# Designing a minibinder against hydroxymethyldihydropteridine pyrophosphokinase

A surface that mixes histidines and arginines with hydrophobic side chains asks two things of a binder: to cover the nonpolar patches without stranding the polar groups among them. The site considered here is such a surface, made largely of loops, on 2-amino-4-hydroxy-6-hydroxymethyldihydropteridine pyrophosphokinase, a folate biosynthesis enzyme from Gammaproteobacteria.

Target sequence: MASPRRCYIGLGANLGDPADRVVQAMGWLDALPGTAGVARSSLYRSPPQGPQDQPDFCNAVCALDTALEPMALLDHLQALEQRAGRTRGEHWGPRTLDLDIISYDQRVVHHARLTLPHPWAHRRAFVLVPWLEIAPDACLPGLGAAREHLSAADRATVRPWSAASPSAGCA

The starting design, a helical minibinder of 70 residues: MTYKELSEKWIKKLDELFEKSRKEGTILPDIELYRFLYEMIKDFEKNGYNEKQAKKIHLVLTNKYREYKN

Structure prediction before any mutation:
């Protein structure tokens, strides 16, 4: 029995009901073999990258303790992404759920299918904001504290999911 | 700089690191490759290339490192 390792998973969706999708996916992650959910961030809204005419993304981060090795974890995440696409049916675009391994303990991995820590996490406020909510001391090996990569300007691009709701009058 | 010029720049930088480590009888550690790739990604972004484009060269350099260690 391998000892569980702390990992952080980034979640994103922008099709259908993305908040429900993200919450559903957190439940799927908690149910992975040899895995226990430890913490979930709040849900956040961020603008789409590139074309403006896409819906906003719902983003979150969760913490897991898992006995799955990094490549096995990746295989499970990819299977969950496929499951989410099949659930959405044929008419929707490319993907209804993105799952990324942000970090896996202190490991640095350079595999053809997986780079750890995630090479883009330091550039993504929609990753850093929810990640730092549940892991204020998060660190990127070789790059220092994760909070040092989040500028005030970038933080402002990411808001609580409910803040941009058409029902904002109800708070 | 064009995509090709940037790619050649970073490939050359990595080859120089490999040569330096060979002369010193050492192996470039995984963490140093991670830091190297981090700086490369920033340079591509500053030159206007998107994540998909940067992923292509990232894979090329990761494969070069795996062959170097071989």
């Amino acid at each position: 029995m391998a000892s569980p390792r702390r990992c952080y998973i980034g979640l994103g969706a922008n099709l259908g009901d993305p908040a429900d999708r993200v919450v559903q996916a957190m439940g799927w992650l908690d149910a992975l073999p040899g895995t226990a959910g430890v913490a979930r961030s709040s849900l956040y809204r961020s603008p789409p990258q590139g074309p403006q005419d896409q819906p906003d993304f719902c983003n979150a981060v969760c913490a897991l303790d898992t006995a799955l090795e990094p490549m096995a974890l990746l295989d499970h995440l990819q299977a969950l992404e496929q499951r989410a696409g099949r659930t959405r049916g044929e008419h929707w675009g490319p993907r209804t759920l993105d799952l990324d391994i942000i970090s896996y303990d202190q490991r640095v991995v350079h595999h053809a299918r997986l780079t750890l820590p995630h090479p883009w996490a330091h550039r993504r406020a929609f990753v850093l904001v929810p990640w730092l909510e549940i892991a204020p001391d998060a660190c990127l090996p070789g790059l220092g504290a994760a909070r040092e990569h989040l500028s005030a300007a970038d933080r402002a691009t990411v808001r609580p999911w409910s803040a941009a709701s058409p029902s904002a009058g109800c708070a | 700089m064009t995509y090709k010029e940037l790619s050649e720049k970073w490939i050359k930088k990595l080859d120089e690191l490999f040569e330096k480590s060979r002369k010193e009888g050492t192996i470039l550690p995984d963490i140093e490759l991670y830091r190297f790739l981090y700086e490369m990604i920033k340079d591509f972004e500053k030159n206007g290339y998107n994540e998909k484009q940067a992923k292509k060269i990232h894979l090329v350099l990761t494969n070069k490192y795996r062959e170097y260690k071989n």

All structures and changes in binding described here come from computational prediction, and none has been measured at the bench. Each candidate is made from the working design, the best so far, and compared with it. Substitutions are always in the binder. The starting design cannot be placed on the target with confidence.

1. E45K, in the binder's second helix, ranks worse than the starting design. It turns a negative side chain into a positive one, but neither version has a reliable pose, so the decline cannot be traced to a contact.

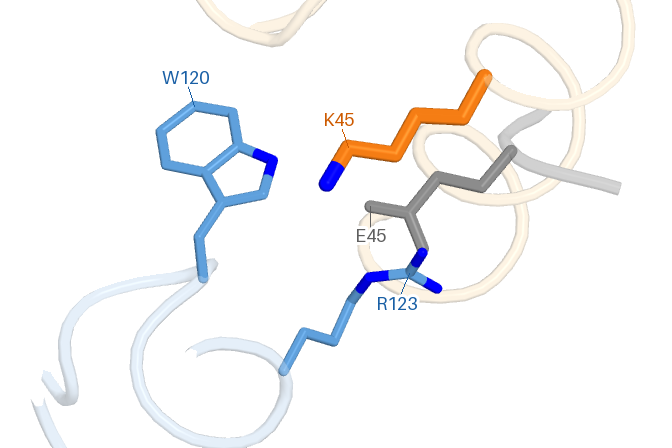
E45K near target Trp120 and Arg123, with the old side chain in gray, the new one in orange and target residues in blue. Each close-up shows one of several predicted models, with close polar atoms joined by dashes; the text follows the consensus of the predictions, so the two can differ.

2. R35Y in the second helix, with Y65L and R66S in the third, is predicted to bind more weakly. The set removes two positive charges and trades one aromatic position for another. Placement remains uncertain, and the three effects cannot be separated.

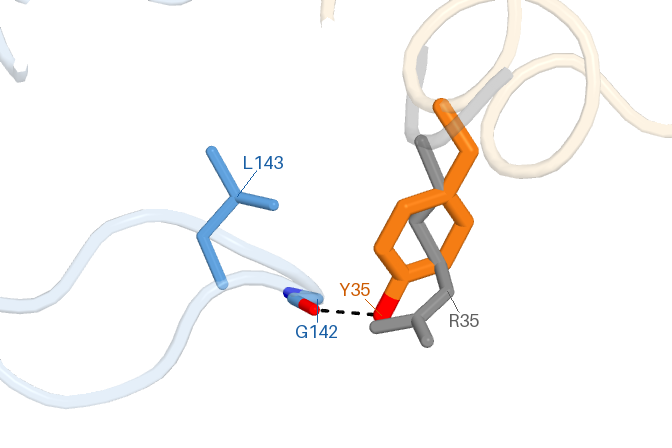
R35Y beside target Gly142 and Leu143.

3. Y34E, R35T and E51Q together rank worse. The second helix gives up a ring and a positive charge while gaining an acid, and the third loses an acid. No dependable interface emerges to explain the result.

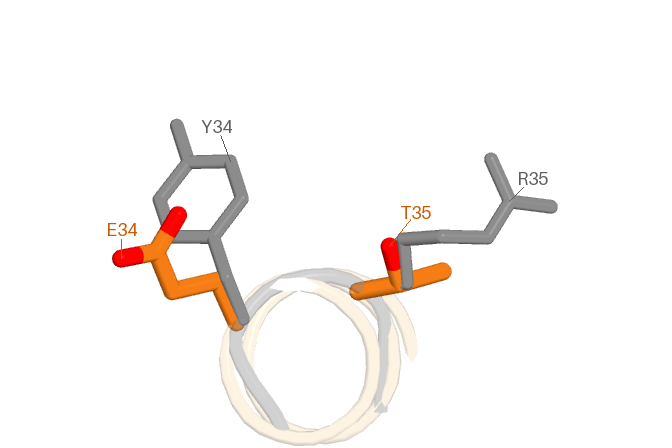
Y34E and R35T, with the old binder laid onto the new pose and no target residue close enough to draw.

4. With Y34A, E45Q and E51T, predicted binding weakens. An aromatic side chain shrinks to a methyl group and two acids become neutral, again with no trustworthy pose to interpret.

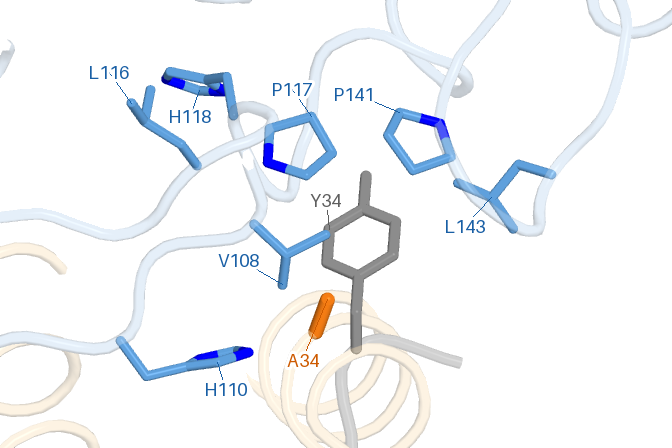
Y34A among target residues including Val108, His110, Pro117 and Leu143.

5. T62Y ranks worse on its own. It puts a large ring in place of a small polar side chain on the third helix, and the binder's position stays unresolved. The starting design is still the working design.

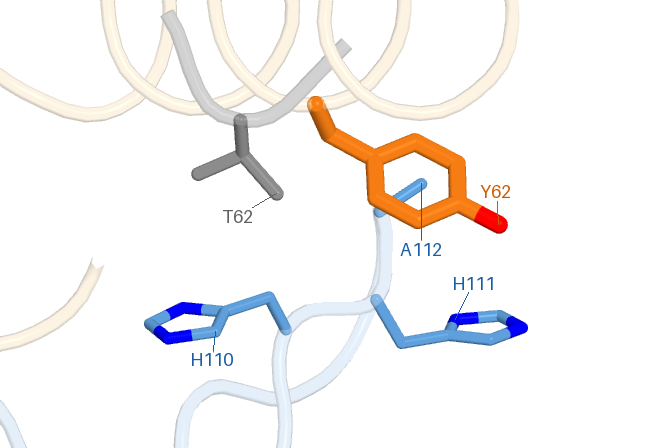
T62Y near target His110, His111 and Ala112.

6. E24K in the first helix, with K55E and I57M in the third, is predicted to bind far more tightly. A confident pose appears, in which binder Glu55 lies against target Trp120, while Lys24 and Met57 make no consistent contact with the target. Swapping lysine for glutamate may suit a region that includes target Arg123 and Arg124, and the other two substitutions could act through the binder's fold. None is tested alone, so the gain belongs to the set, and all three enter the working design.

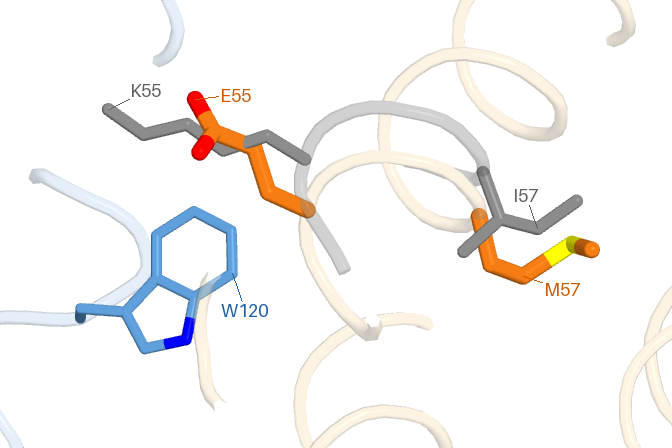
K55E and I57M, shown with target Trp120.

7. Y34R ranks worse. Binder Tyr34, on the second helix, fits against target Val108, His110, Pro117 and Leu143, a mostly nonpolar patch. Arginine keeps the three nonpolar contacts and adds a hydrogen bond to the backbone of target Pro141, but loses His110. Nearby, binder Asp30 exchanges its packing and backbone hydrogen bond with His110 for a side-chain hydrogen bond, and binder Ile31 leaves Val108. The flexible, charged chain probably fills this space less well than the ring, despite its new hydrogen bond.

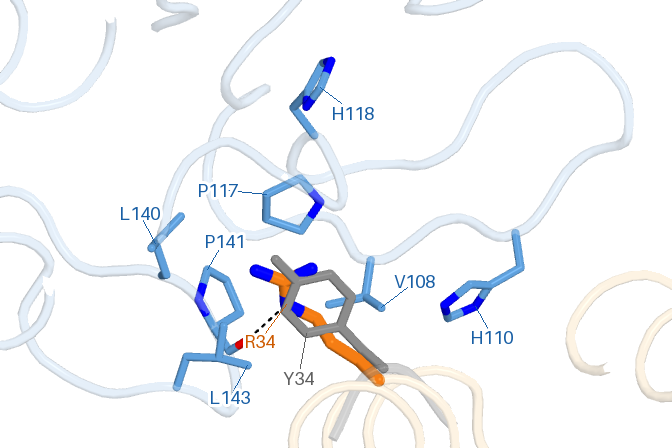
Y34R with target residues including Val108, His110, Pro117, Pro141 and Leu143.

8. Y34D is predicted to bind far more weakly, and the pose becomes uncertain. Aspartate is much shorter than tyrosine, so it probably leaves the patch around target Val108, Pro117 and Leu143 unfilled while bringing a charge into nonpolar surroundings.

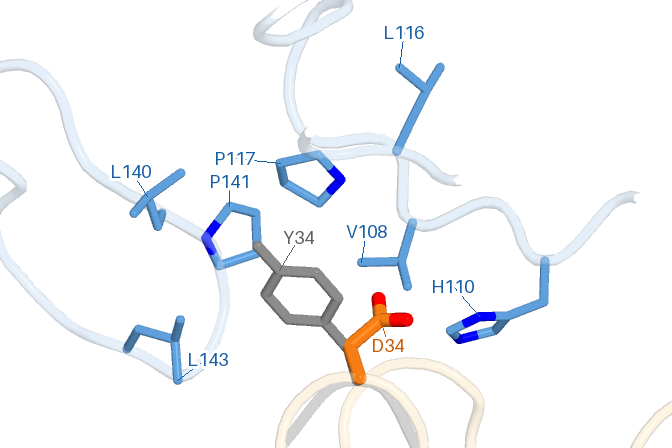
Y34D laid onto the earlier design's pose, near target Val108, His110, Pro117 and Leu143.

9. D30Q, I31L and Y38L, all in the second helix, rank far worse and leave no reliable pose. In the working design, Asp30 rests on target Val108 and His110, with a backbone hydrogen bond to the latter. Ile31 covers target Val108, Pro141 and Gly142, and Tyr38 meets target His122, Leu143 and His149. Leucine may be a poor stand-in for a ring beside two histidines, but any of the three substitutions could be responsible.

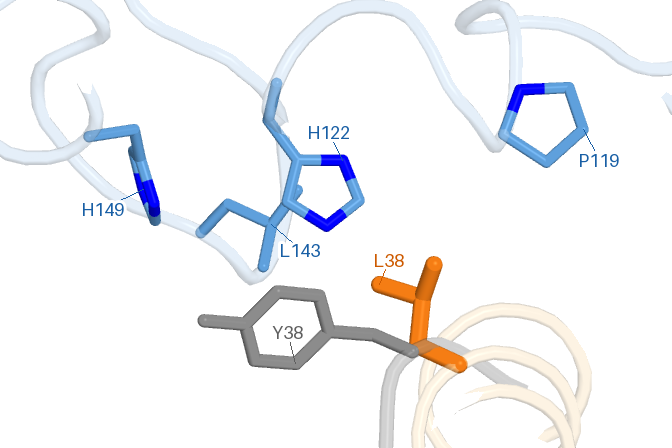
Y38L near target Pro119, His122, Leu143 and His149.

10. E51L, on the third helix, gives far weaker predicted binding. Binder Glu51 packs against target Trp120 and forms a salt bridge with target Arg124. Leucine could still offer a nonpolar surface to the tryptophan but cannot pair with the arginine, and the binder is no longer confidently placed. The charge therefore seems to matter more here than added hydrophobicity.

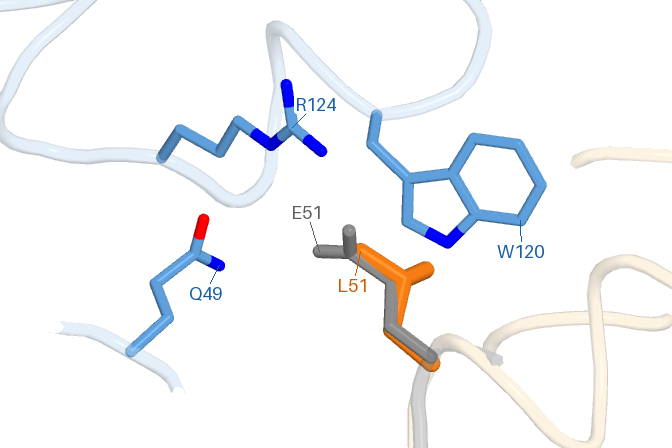
E51L laid onto the earlier design's pose, with target Gln49, Trp120 and Arg124.

11. Y34F ranks far worse, with no dependable pose. Phenylalanine keeps the ring that lies against target Val108, His110, Pro117 and Leu143, and lacks only the hydroxyl. No hydrogen bond to the target is seen for that hydroxyl, so the contacts do not explain so large a drop.

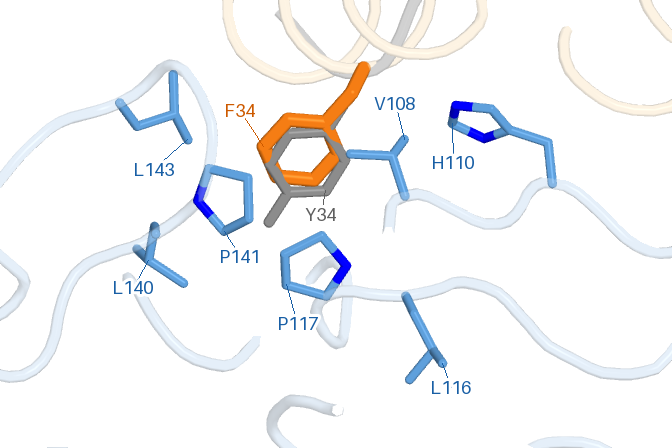
Y34F among target residues including Val108, His110, Pro117 and Leu143.

12. L37I in the second helix, combined with E51Y and K52R in the third, is predicted to bind far more weakly, and confidence in the pose is lost. Binder Leu37 only grazes target His110 and Lys52 has no lasting target contact, whereas Glu51 holds the salt bridge to target Arg124. Losing that pair is a plausible cause, in line with E51L, though the other substitutions may contribute.

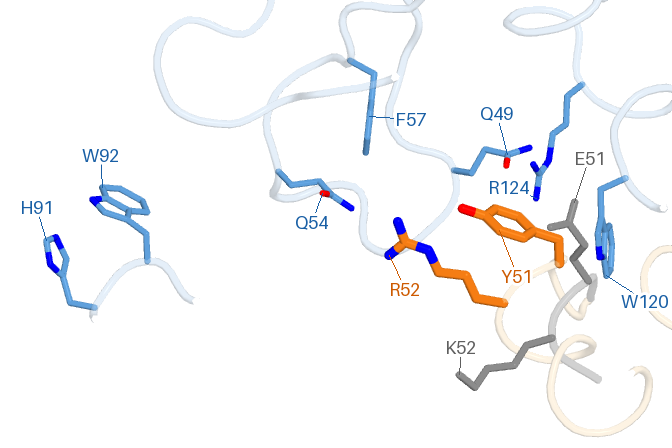
E51Y and K52R, with target residues including Gln49, Trp92, Trp120 and Arg124.

13. L33M, in the second helix, ranks better. Both leucine and methionine pack against target His110, but the longer, unbranched methionine may adapt more easily to the imidazole ring. Binder Arg66 also comes into contact with His110, while binder Ile31 loses target Val108, so a small rearrangement may be part of the gain. Met33 joins the working design.

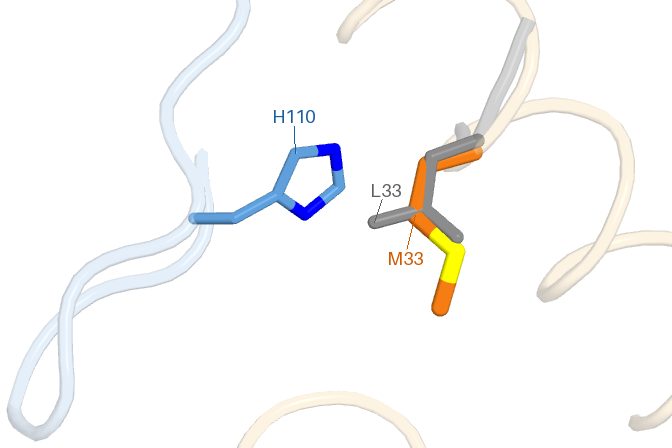
L33M beside target His110.

14. Y34F, now in the design carrying Met33, ranks far worse. This time there is a pose to read: phenylalanine keeps target Val108, Pro117 and Leu143, and trades His110 for Pro141. Further along, binder Ile41 loses target His122 and binder Glu55 picks up a contact with target Trp120. The hydroxyl may help set the position of the ring and its helix. Whatever the mechanism, the predictions prefer tyrosine in both backgrounds.

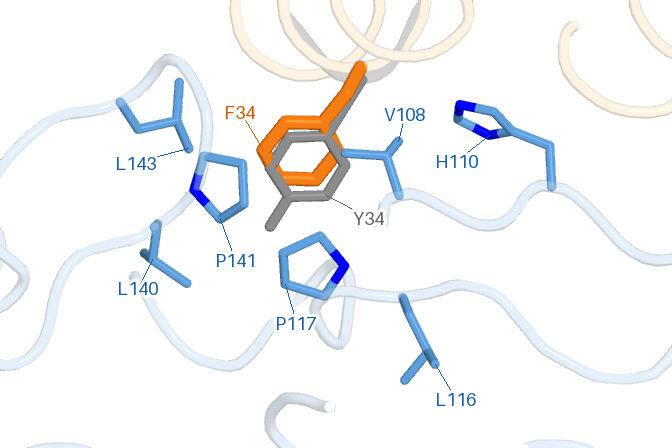
Y34F in the Met33 background, near target Val108, His110, Pro117, Pro141 and Leu143.

15. R66L, near the end of the third helix, is predicted to bind more tightly. Arginine touches target His110, His111 and Ala112 without forming a salt bridge, and leucine keeps both histidine contacts. Binder Tyr34 meanwhile shifts from target His110 to Thr115. A compact nonpolar side chain probably covers the histidines at less cost than an unpaired charge. Leu66 is carried forward.

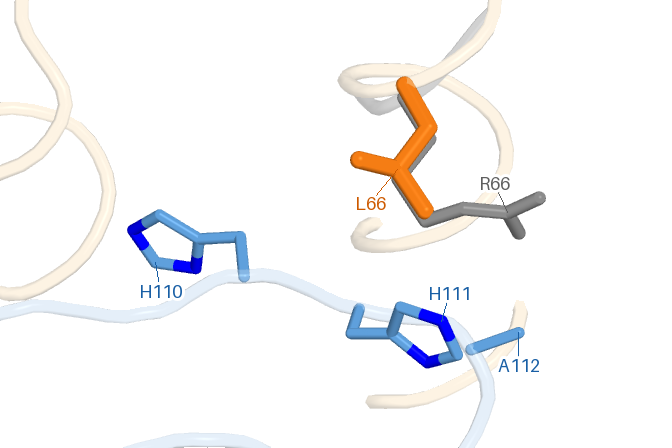
R66L next to target His110, His111 and Ala112.

16. M33T ranks far worse, and the binder loses its well-defined placement. Threonine is short, polar and branched close to the backbone, so it may fail to reach target His110 as methionine and leucine do. It is also less favorable in a helix.

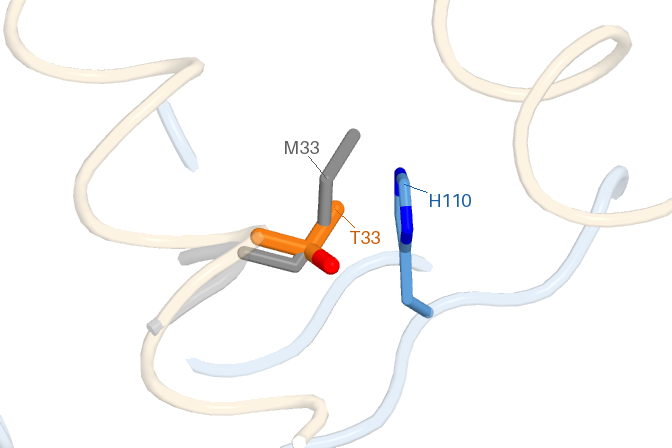
M33T beside target His110.

17. I31M, E51M and L66W together are predicted to bind far more weakly, with no reliable pose. They alter the contact of Ile31 with target Pro141 and Gly142, and put a bulky ring where Leu66 meets target His110 and His111. They also remove the carboxylate of Glu51, which in the working design hydrogen-bonds to target Gln49 as well as pairing with Arg124. That loss fits the earlier results at position 51, but its share of the decline is unknown.

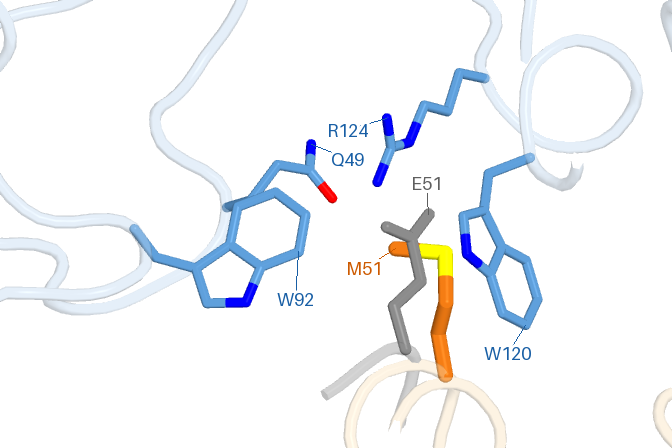
E51M with target Gln49, Trp92, Trp120 and Arg124.

18. A54G, in the third helix, ranks about the same. The methyl group of binder Ala54 rests on target Trp120, and glycine makes only marginal contact, which suggests that this methyl adds little. The working design keeps alanine.

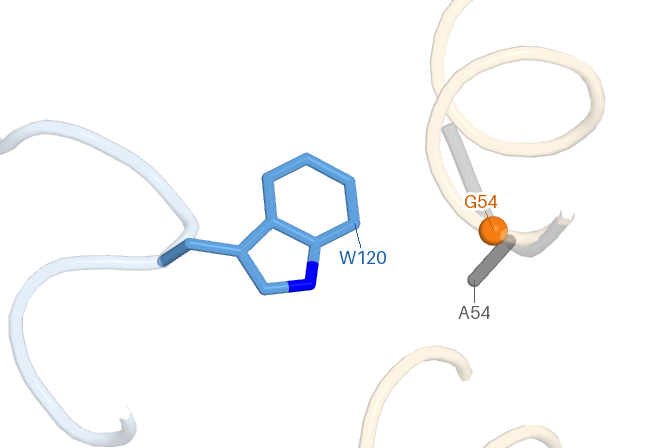
A54G beside target Trp120.

The best design overall is candidate 15, which carries E24K, L33M, K55E, I57M and R66L. It has a confidently modelled interface and is predicted to bind far more tightly than the starting design.

Final sequence: MTYKELSEKWIKKLDELFEKSRKKGTILPDIEMYRFLYEMIKDFEKNGYNEKQAEKMHLVLTNKYLEYKN

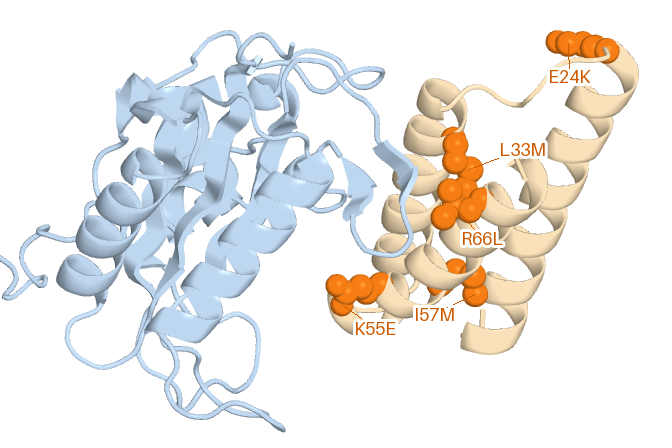
The final complex, with the target in pale blue, the binder in pale orange and side chains that differ from the start as orange spheres.

The predictions favor a binder whose second and third helices combine close packing with well-placed acids. The clearest preferences are for tyrosine at binder position 34, against target Val108, Thr115, Leu116, Pro117 and Leu143, and for glutamate at 51, which packs on target Trp120 and pairs with Gln49 and Arg124. Around target His110, they favor nonpolar side chains with enough reach: methionine over leucine or threonine at 33, and leucine over arginine at 66. Binder Asp30 and Tyr65 also meet that histidine.

Other modelled contacts are not tested singly in this pose. Binder Ile31 and Arg35 meet the target loop at Gly142, and Tyr38 covers target His122, Leu143 and His149. Binder Ile41 lies on target Pro119, Trp120 and His122, and His58 on Thr115 and Pro119, while binder Glu45 forms a salt bridge with target Arg123. Lys24, Glu55 and Met57 are supported only as a group, and position 54 accepts either alanine or glycine.

The predictions argue against a charged side chain at 34, and even against phenylalanine there. They also disfavor threonine at 33 and replacing the acid at 51 with a hydrophobic residue.